# Shaping an antibody interface against a glyoxalase-family protein

The target is a glyoxalase/fosfomycin resistance/dioxygenase domain-containing protein from Actinomycetes.

Target sequence: MVKGPDGARGFHSFLAAVFDAVEAPEAHAVDTDGLLIHSEARIGDSCLMVVDSKPDWPFTPAMLQVNVEDPEEVLRRARERGARVITEVSPFYGSTITRFQDPWHNIWWLFGPADEDAPELEWDPEVAAEEGESEVHASICRAMEGLVPPGER

Starting antibody Fv, numbered sequentially along each chain: VH: QVQLQQSGPGLVKPSQTLSLTCGISGDSVSNLNVFWNWLRQSPSRGLEWLGRTFRSSRWKNDYAVSMKSRITINPDTSRNQFSLQLNSVTPEDTAVYYCARAGYDVDEHFAAGMAVWGRGTLVTVSS VL: QSVLTQPPSASGTPGQRVTISCSGSSSNKDIIDINWYQQVPGKPPKLLIYYYTRRRSGVSDRFSGSKSGTSASLAISGLQSEDEADYYCEALLRSTKSHVFGGGTKLTVL

Predicted starting complex, target first:
């Protein structure tokens, strides 16, 4: 459910600009107050349901994971459209991770291919425990501590 | 409050390099949520965007297609500033040059366009 | 040539509503956003409207923006003499990662 700039329709515009998402107009349903009670967007082979939050409903942010071919480019597009960087593009266990908060205060985890110049790392429970204090971990912890509805701060 | 202070010579001879600096107060040039821009304005060309620099995993630049062969924009993290170098200038490069900050705006709680501008520097290219 | 086209001039009398257009010549996927700036002579441009319709904090509610496809309009209601200025639209192009400005519109208050 989406609360914030231009509601779900603004969010669809963001998805299209950042992820090349395609709306499914046949799935749109509008309530008598003009709010979207159902809508869908496709990002690659995955479908995302997008709904306007009513004014008196609680804030219910999403935490979303997306695999992308070029996390630097997706992050750049997101920043141009109001995203705030949570986790800089970083190596992560044979892949690349980055995280951002969108203008509706959802949290996005982007995963992409490993940097070809980075050393190959395999998942190791002992190393993973130490990375629990890394900047990759610390950055998401800080973002969760400050998570409030859009327009509040 | 974020402010931008421009500096650099106002007169440059043809074929030389135009060099300007934009100092930043109230923000960091390394701020991951913003883009640092150079622009110029002249009566004949109007308002032109020249390029930007920004921090990601590394420093990146985007340049106007018309300027790519002559332009360099560099951050200076130790001095908290960013610079413009424009090579091989001609009288057509005479303009008022601006630096500008785009991206996340604390007052908006959202990214905005170029919301903070330097005061401008008139650069005349003449012998 | 120009990606964004504005009328070179516009005019109105105090109290009237004036609309300034900004027409995109690129595909709608190439133009991401259109922003609006006001420039008073001798000063840098001032951001009024971003993302087609969002008014920046501190900007009078007499200013509003609208979208139609890749085109945009700036409307000024209750026109006042201090609104006399140059107005620019600006877009970010996806294909070139470049910002482009319209040619500007000189608004005269009669």

All structures and binding changes here come from computation, and none has been measured.

Mutant 1 pairs heavy-chain Asn33Phe with heavy-chain Phe110Tyr. Asn33, in CDR-H1, lies against the target's Arg84 and hydrogen-bonds to its Val85 backbone, while Phe110, in CDR-H3, rests on the target's Pro5 and Pro103. The pair is predicted to destabilize the complex severely, and no reliable binding arrangement emerges. Phenylalanine cannot make asparagine's side-chain hydrogen bonds, but either swap could be responsible.

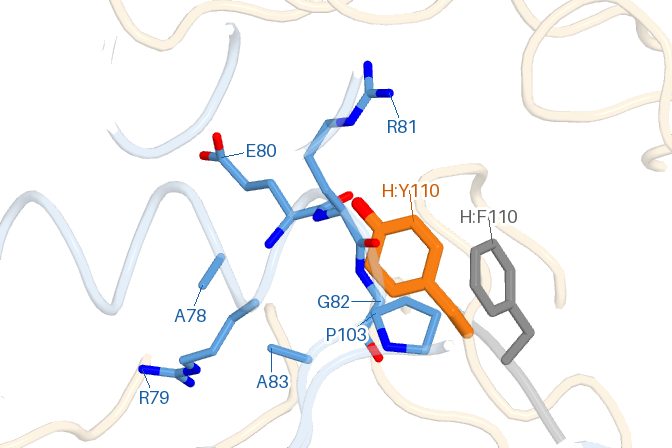
Heavy-chain Phe110Tyr overlaid on the earlier pose near target Gly82 and Pro103, with the old side chain gray, the new one orange and target residues blue. The close-ups each come from a single predicted structure, whose polar contacts are dashed; a bond that most other predictions lack is treated as absent in the text.

Mutant 2 combines light-chain Ile32Glu and Arg94Leu. Ile32 contacts the target's Arg81 and makes a backbone hydrogen bond to it. Arg94 forms a salt bridge with target Asp20 and both touches and hydrogen-bonds to Ala17, close to the like-charged Arg77. Under these swaps, predicted binding is much worse, with no trustworthy pose. Losing the salt bridge may contribute, though the two effects cannot be separated.

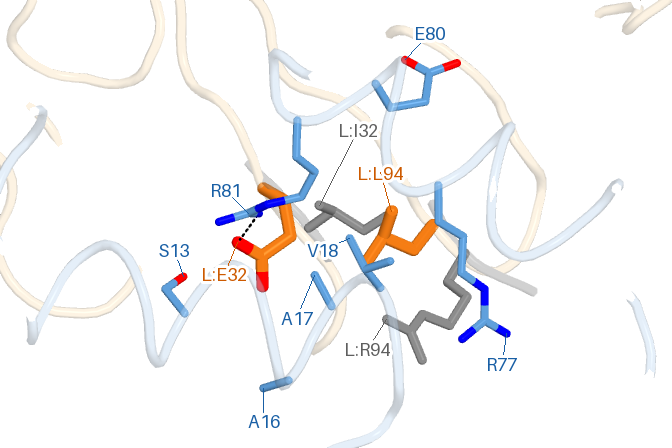
Light-chain Arg94Leu and Ile32Glu with target Ala17, Arg77 and Arg81.

Mutant 3 carries heavy-chain Phe54Trp and light-chain Leu92Trp. The original residues lean on the target's Arg76 and Glu80 respectively, one helical turn apart. Relative to the current lead, still the starting design, this is predicted to be a far poorer binder, and its placement is uncertain. One or both tryptophans may be too bulky to sit against the helix.

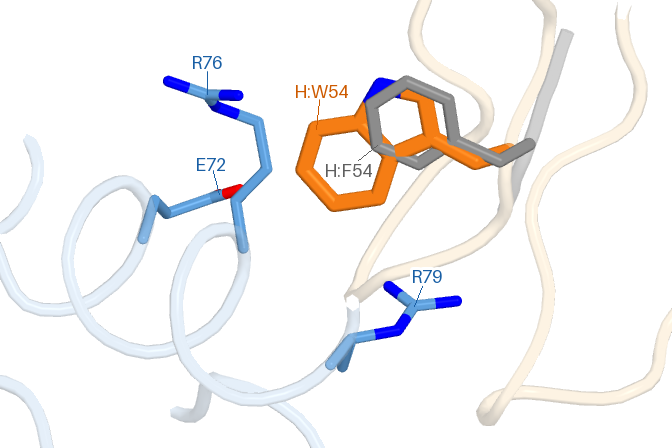
Heavy-chain Phe54Trp with target Glu72, Arg76 and Arg79.

Mutant 4 is heavy-chain Phe110Gly, removing the ring that rests on the target's Pro5 and Pro103. The swap stabilizes the modelled complex and becomes the current lead. Gly110 only grazes target Gly82, and heavy-chain His109 stops packing against target Arg153, so the contacts do not explain the gain. Perhaps CDR-H3 settles more easily with less bulk and a more flexible backbone.

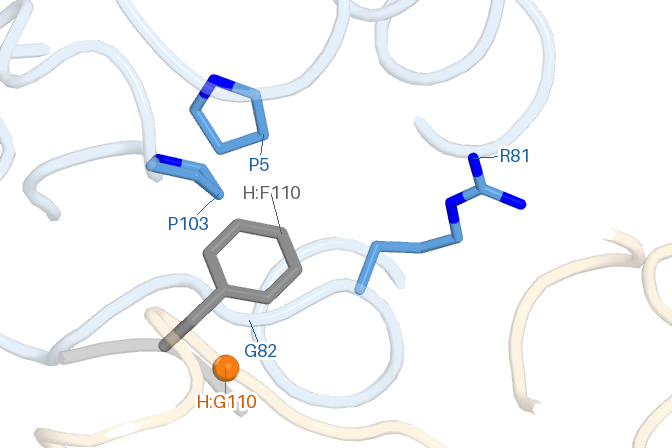
Heavy-chain Phe110Gly with target Pro5, Gly82 and Pro103.

Mutant 5 joins heavy-chain Phe35Trp and Phe54Tyr. Phe35 lies across the target's Arg76, Arg79 and Glu80, and Phe54, in CDR-H2, also meets Arg76. Computed binding is much worse, and the antibody finds no convincing position. Both swaps keep an aromatic ring but add size and a polar group, suggesting that at least one site needs a close fit.

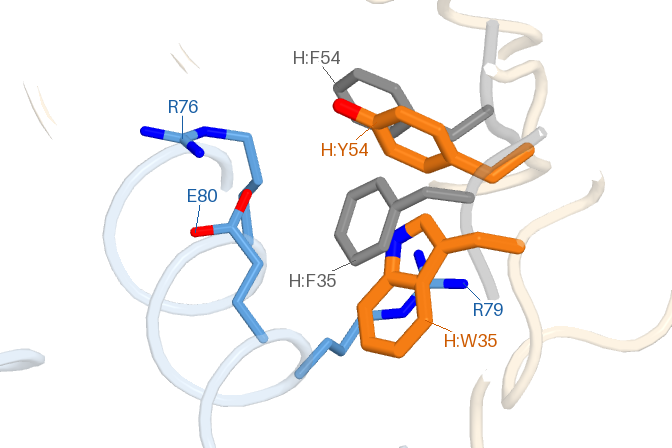
Heavy-chain Phe35Trp and Phe54Tyr with target Arg76, Arg79 and Glu80.

Mutant 6 is heavy-chain Ser57Asn, at a CDR-H2 residue that hydrogen-bonds to the target's Glu72. The prediction is a roughly equivalent binder, so the current lead stays. Asn57 gives up that bond and brushes target Glu72, Glu88 and Val89. The bond appears dispensable, possibly because heavy-chain Ser56 and Lys60 also engage Glu72.

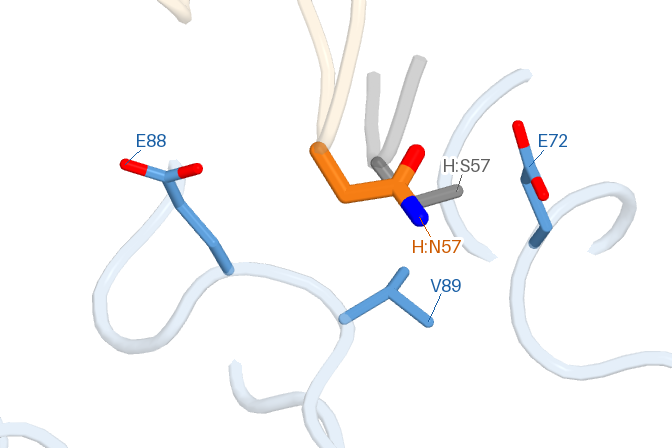
Heavy-chain Ser57Asn with target Glu72, Glu88 and Val89.

Mutant 7 brings together heavy-chain Asn31His and Phe35Asn. Asn31 makes only glancing contact with the target's Arg79, whereas Phe35 covers Arg76, Arg79 and Glu80. The pair greatly destabilizes the predicted complex, leaving no dependable pose. A small amide would cover less of the helix than a phenyl ring does, although His31 may share the blame.

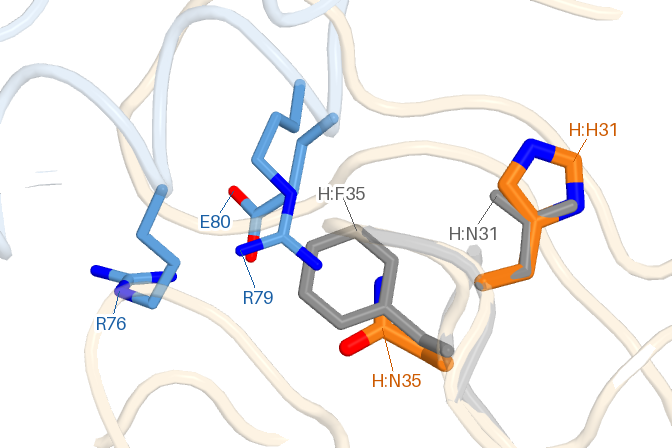
Heavy-chain Phe35Asn and Asn31His overlaid on the earlier pose beside target Arg76, Arg79 and Glu80.

Mutant 8 is heavy-chain Ala112Lys, at a CDR-H3 position with no consistent target contact. Under this swap, binding is expected to be far worse, and the complex cannot be modelled with confidence. No lost contact accounts for this. A long, charged side chain may crowd the loop or disturb its shape.

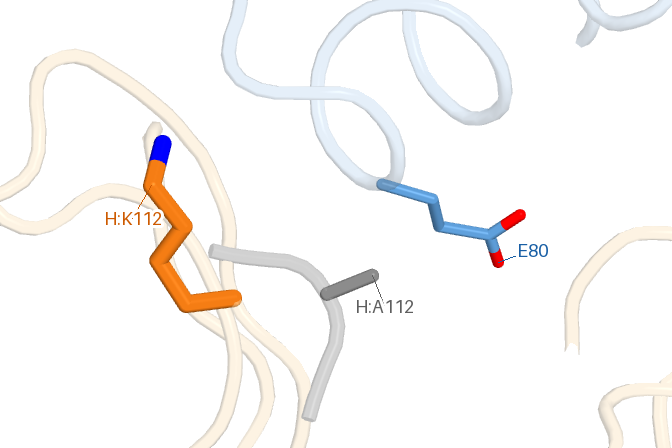
Heavy-chain Ala112Lys overlaid on the earlier pose near target Glu80.

Mutant 9 is heavy-chain His109Pro. In the current lead, this histidine just skims the target's Pro103 and Gly151. The swap makes a better predicted binder and is carried forward alongside Gly110. Pro109 keeps those light contacts and adds an equally faint one with target Pro5. Since so little changes at the surface, proline may help by restricting CDR-H3 to a favorable shape.

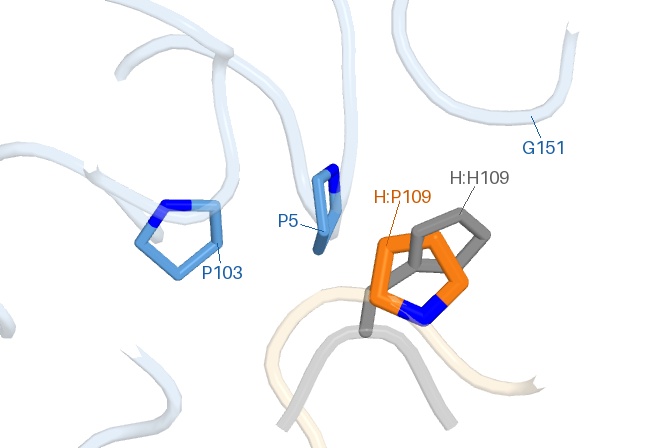
Heavy-chain His109Pro with target Pro5, Pro103 and Gly151.

Mutant 10 is heavy-chain Phe54Val, replacing the ring that lies against the target's Arg76. The swap is predicted to destabilize the complex sharply, and no credible pose remains. Valine is hydrophobic too, but it probably lacks the reach and flat face that suit an arginine side chain. The earlier tryptophan and tyrosine came with other swaps, so they leave open whether a different ring could serve.

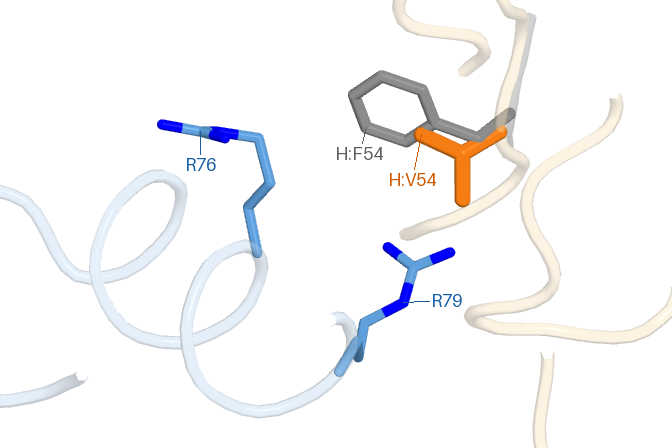
Heavy-chain Phe54Val overlaid on the earlier pose beside target Arg76 and Arg79.

Mutant 11 is light-chain Thr53Arg, at a CDR-L2 residue that has no lasting contact with the target. Modelled binding is essentially unaffected, and the swap is not kept. Arg53 does form a salt bridge with the target's Asp6. Pairing with a loop residue like this may barely repay the cost of ordering a long side chain and displacing water.

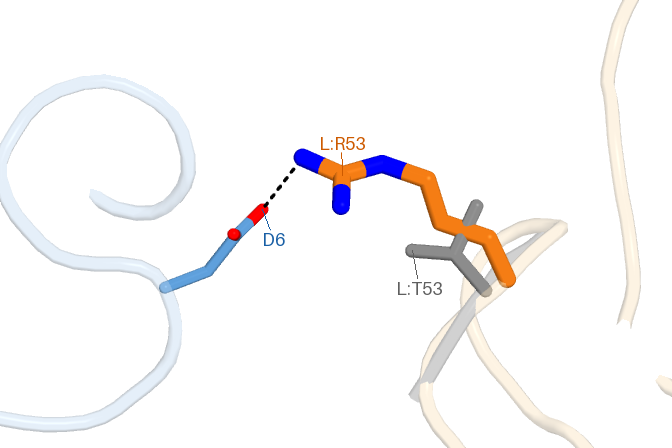
Light-chain Thr53Arg with target Asp6.

Mutant 12 combines heavy-chain Val34Gly and light-chain Tyr51Gln. Val34 lightly touches the target's Arg79, while Tyr51 lies against target Arg81 and hydrogen-bonds to its backbone. Together they make a better binder in the prediction, and both enter the current lead. Gly34 makes a backbone hydrogen bond to Arg79, and Gln51 retains only slight contact with Arg81. In CDR-H3, heavy-chain Tyr104 now meets target Ala83, Asp107 forms a salt bridge with target Arg153, and Ala111 hydrogen-bonds backbone to backbone with target Gly82. Smaller side chains may let the loops sit closer, but neither swap can be credited alone.

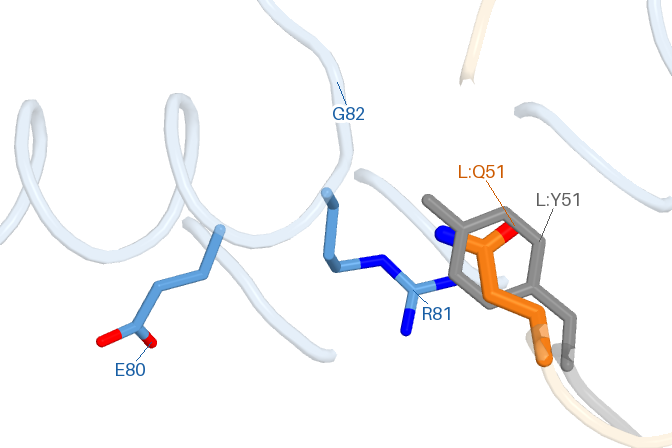
Light-chain Tyr51Gln with target Glu80, Arg81 and Gly82.

Mutant 13 is heavy-chain Ser56Arg, replacing a hydrogen-bond partner of the target's Glu72. The swap heavily destabilizes the computed complex, whose geometry becomes unreliable. Arginine could in principle pair with that glutamate, but it may be too long for the space, and the target's nearby Arg76 and Arg79 could repel it.

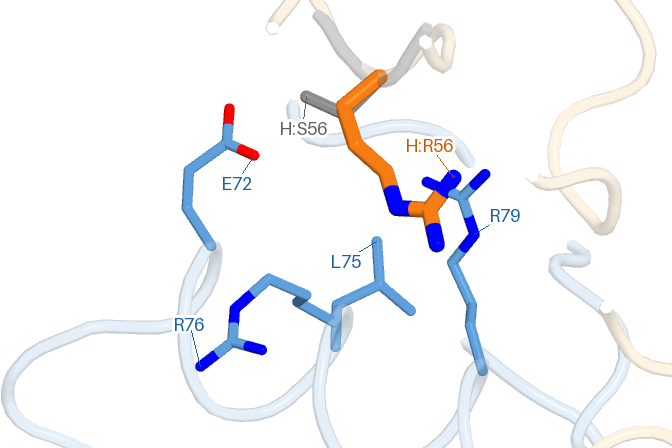
Heavy-chain Ser56Arg overlaid on the earlier pose near target Glu72, Arg76 and Arg79.

Mutant 14 is light-chain Arg94Met. This CDR-L3 arginine bonds to the target's Asp20 and Ala17 backbone while sitting near its Arg77. Under the swap, predicted binding is worse. Met94 rests against Arg77 and removes the like-charge pairing, but loses both polar links. Those links seem to outweigh the repulsion, which also fits the result for the pair containing Arg94Leu.

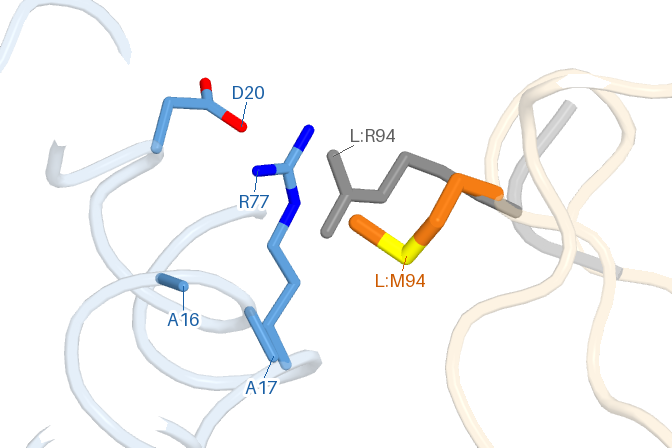
Light-chain Arg94Met with target Ala16, Ala17, Asp20 and Arg77.

Mutant 15 is heavy-chain Phe35His, changing the ring spanning the target's Arg76, Arg79 and Glu80. Relative to the current lead, it is predicted to be a much poorer binder, with no well-defined pose. Histidine is smaller and more polar than phenylalanine. Taken with the paired tryptophan and asparagine swaps, this suggests a site that suits a nonpolar ring of phenylalanine's size.

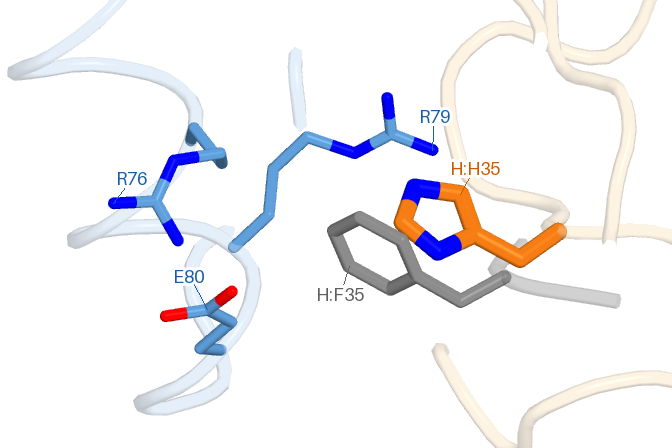
Heavy-chain Phe35His with target Arg76, Arg79 and Glu80.

Mutant 16 is heavy-chain Leu32Asn. Leu32 contacts the target's Val85 and Glu88 and makes a backbone hydrogen bond to Arg79. The swap leaves the predicted stability of the complex about unchanged and is not adopted. Asn32 preserves these contacts and adds a hydrogen bond to Glu88, which may simply offset the loss of hydrophobic surface.

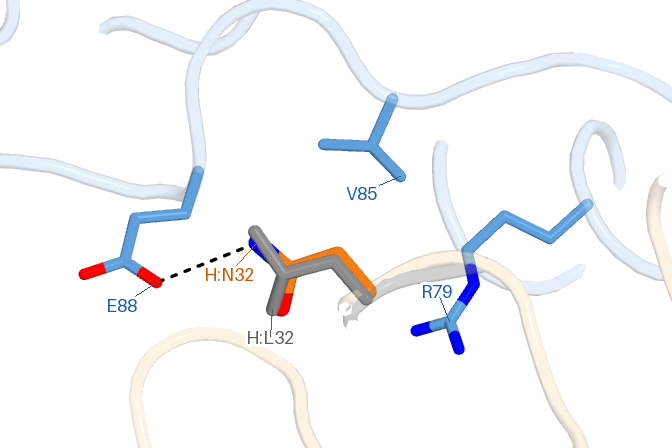
Heavy-chain Leu32Asn with target Arg79, Val85 and Glu88.

The best design is mutant 12, carrying heavy-chain Val34Gly, His109Pro and Phe110Gly with light-chain Tyr51Gln. It is predicted to bind far better than the starting antibody, and its interface is modelled with confidence.

Final sequence: VH: QVQLQQSGPGLVKPSQTLSLTCGISGDSVSNLNGFWNWLRQSPSRGLEWLGRTFRSSRWKNDYAVSMKSRITINPDTSRNQFSLQLNSVTPEDTAVYYCARAGYDVDEPGAAGMAVWGRGTLVTVSS VL: QSVLTQPPSASGTPGQRVTISCSGSSSNKDIIDINWYQQVPGKPPKLLIYQYTRRRSGVSDRFSGSKSGTSASLAISGLQSEDEADYYCEALLRSTKSHVFGGGTKLTVL

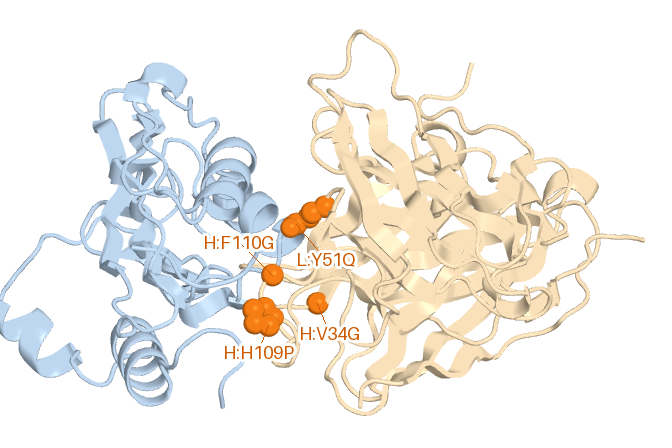
The whole final complex, with the target pale blue, the binder pale orange and side chains that differ from the start as orange spheres.

What does this target want from a binder? The predictions favor a close fit along its helix from Glu72 to Arg81. Heavy-chain Phe35 and Phe54 supply flat, nonpolar rings against the long charged side chains there, and a small hydrogen-bonding serine suits heavy-chain position 56. Light-chain Arg94 is worth keeping for its links to the target's Asp20 and Ala17. The modelled interface also pairs heavy-chain Arg52, Arg55 and Lys60 with target Glu80, Glu88 and Glu72, and light-chain Asp33 and Lys97 with target Arg81 and Glu73, though these positions were never varied.

Around that core, the predictions favor compact residues that shape the loops: heavy-chain Pro109 and Gly110, plus heavy-chain Gly34 together with light-chain Gln51. Heavy-chain positions 32 and 57 tolerate asparagine, and light-chain position 53 tolerates arginine, without a computed gain. The predictions argue against shrinking the two key phenylalanines, making light-chain position 94 hydrophobic, or placing long positive side chains at heavy-chain positions 56 and 112.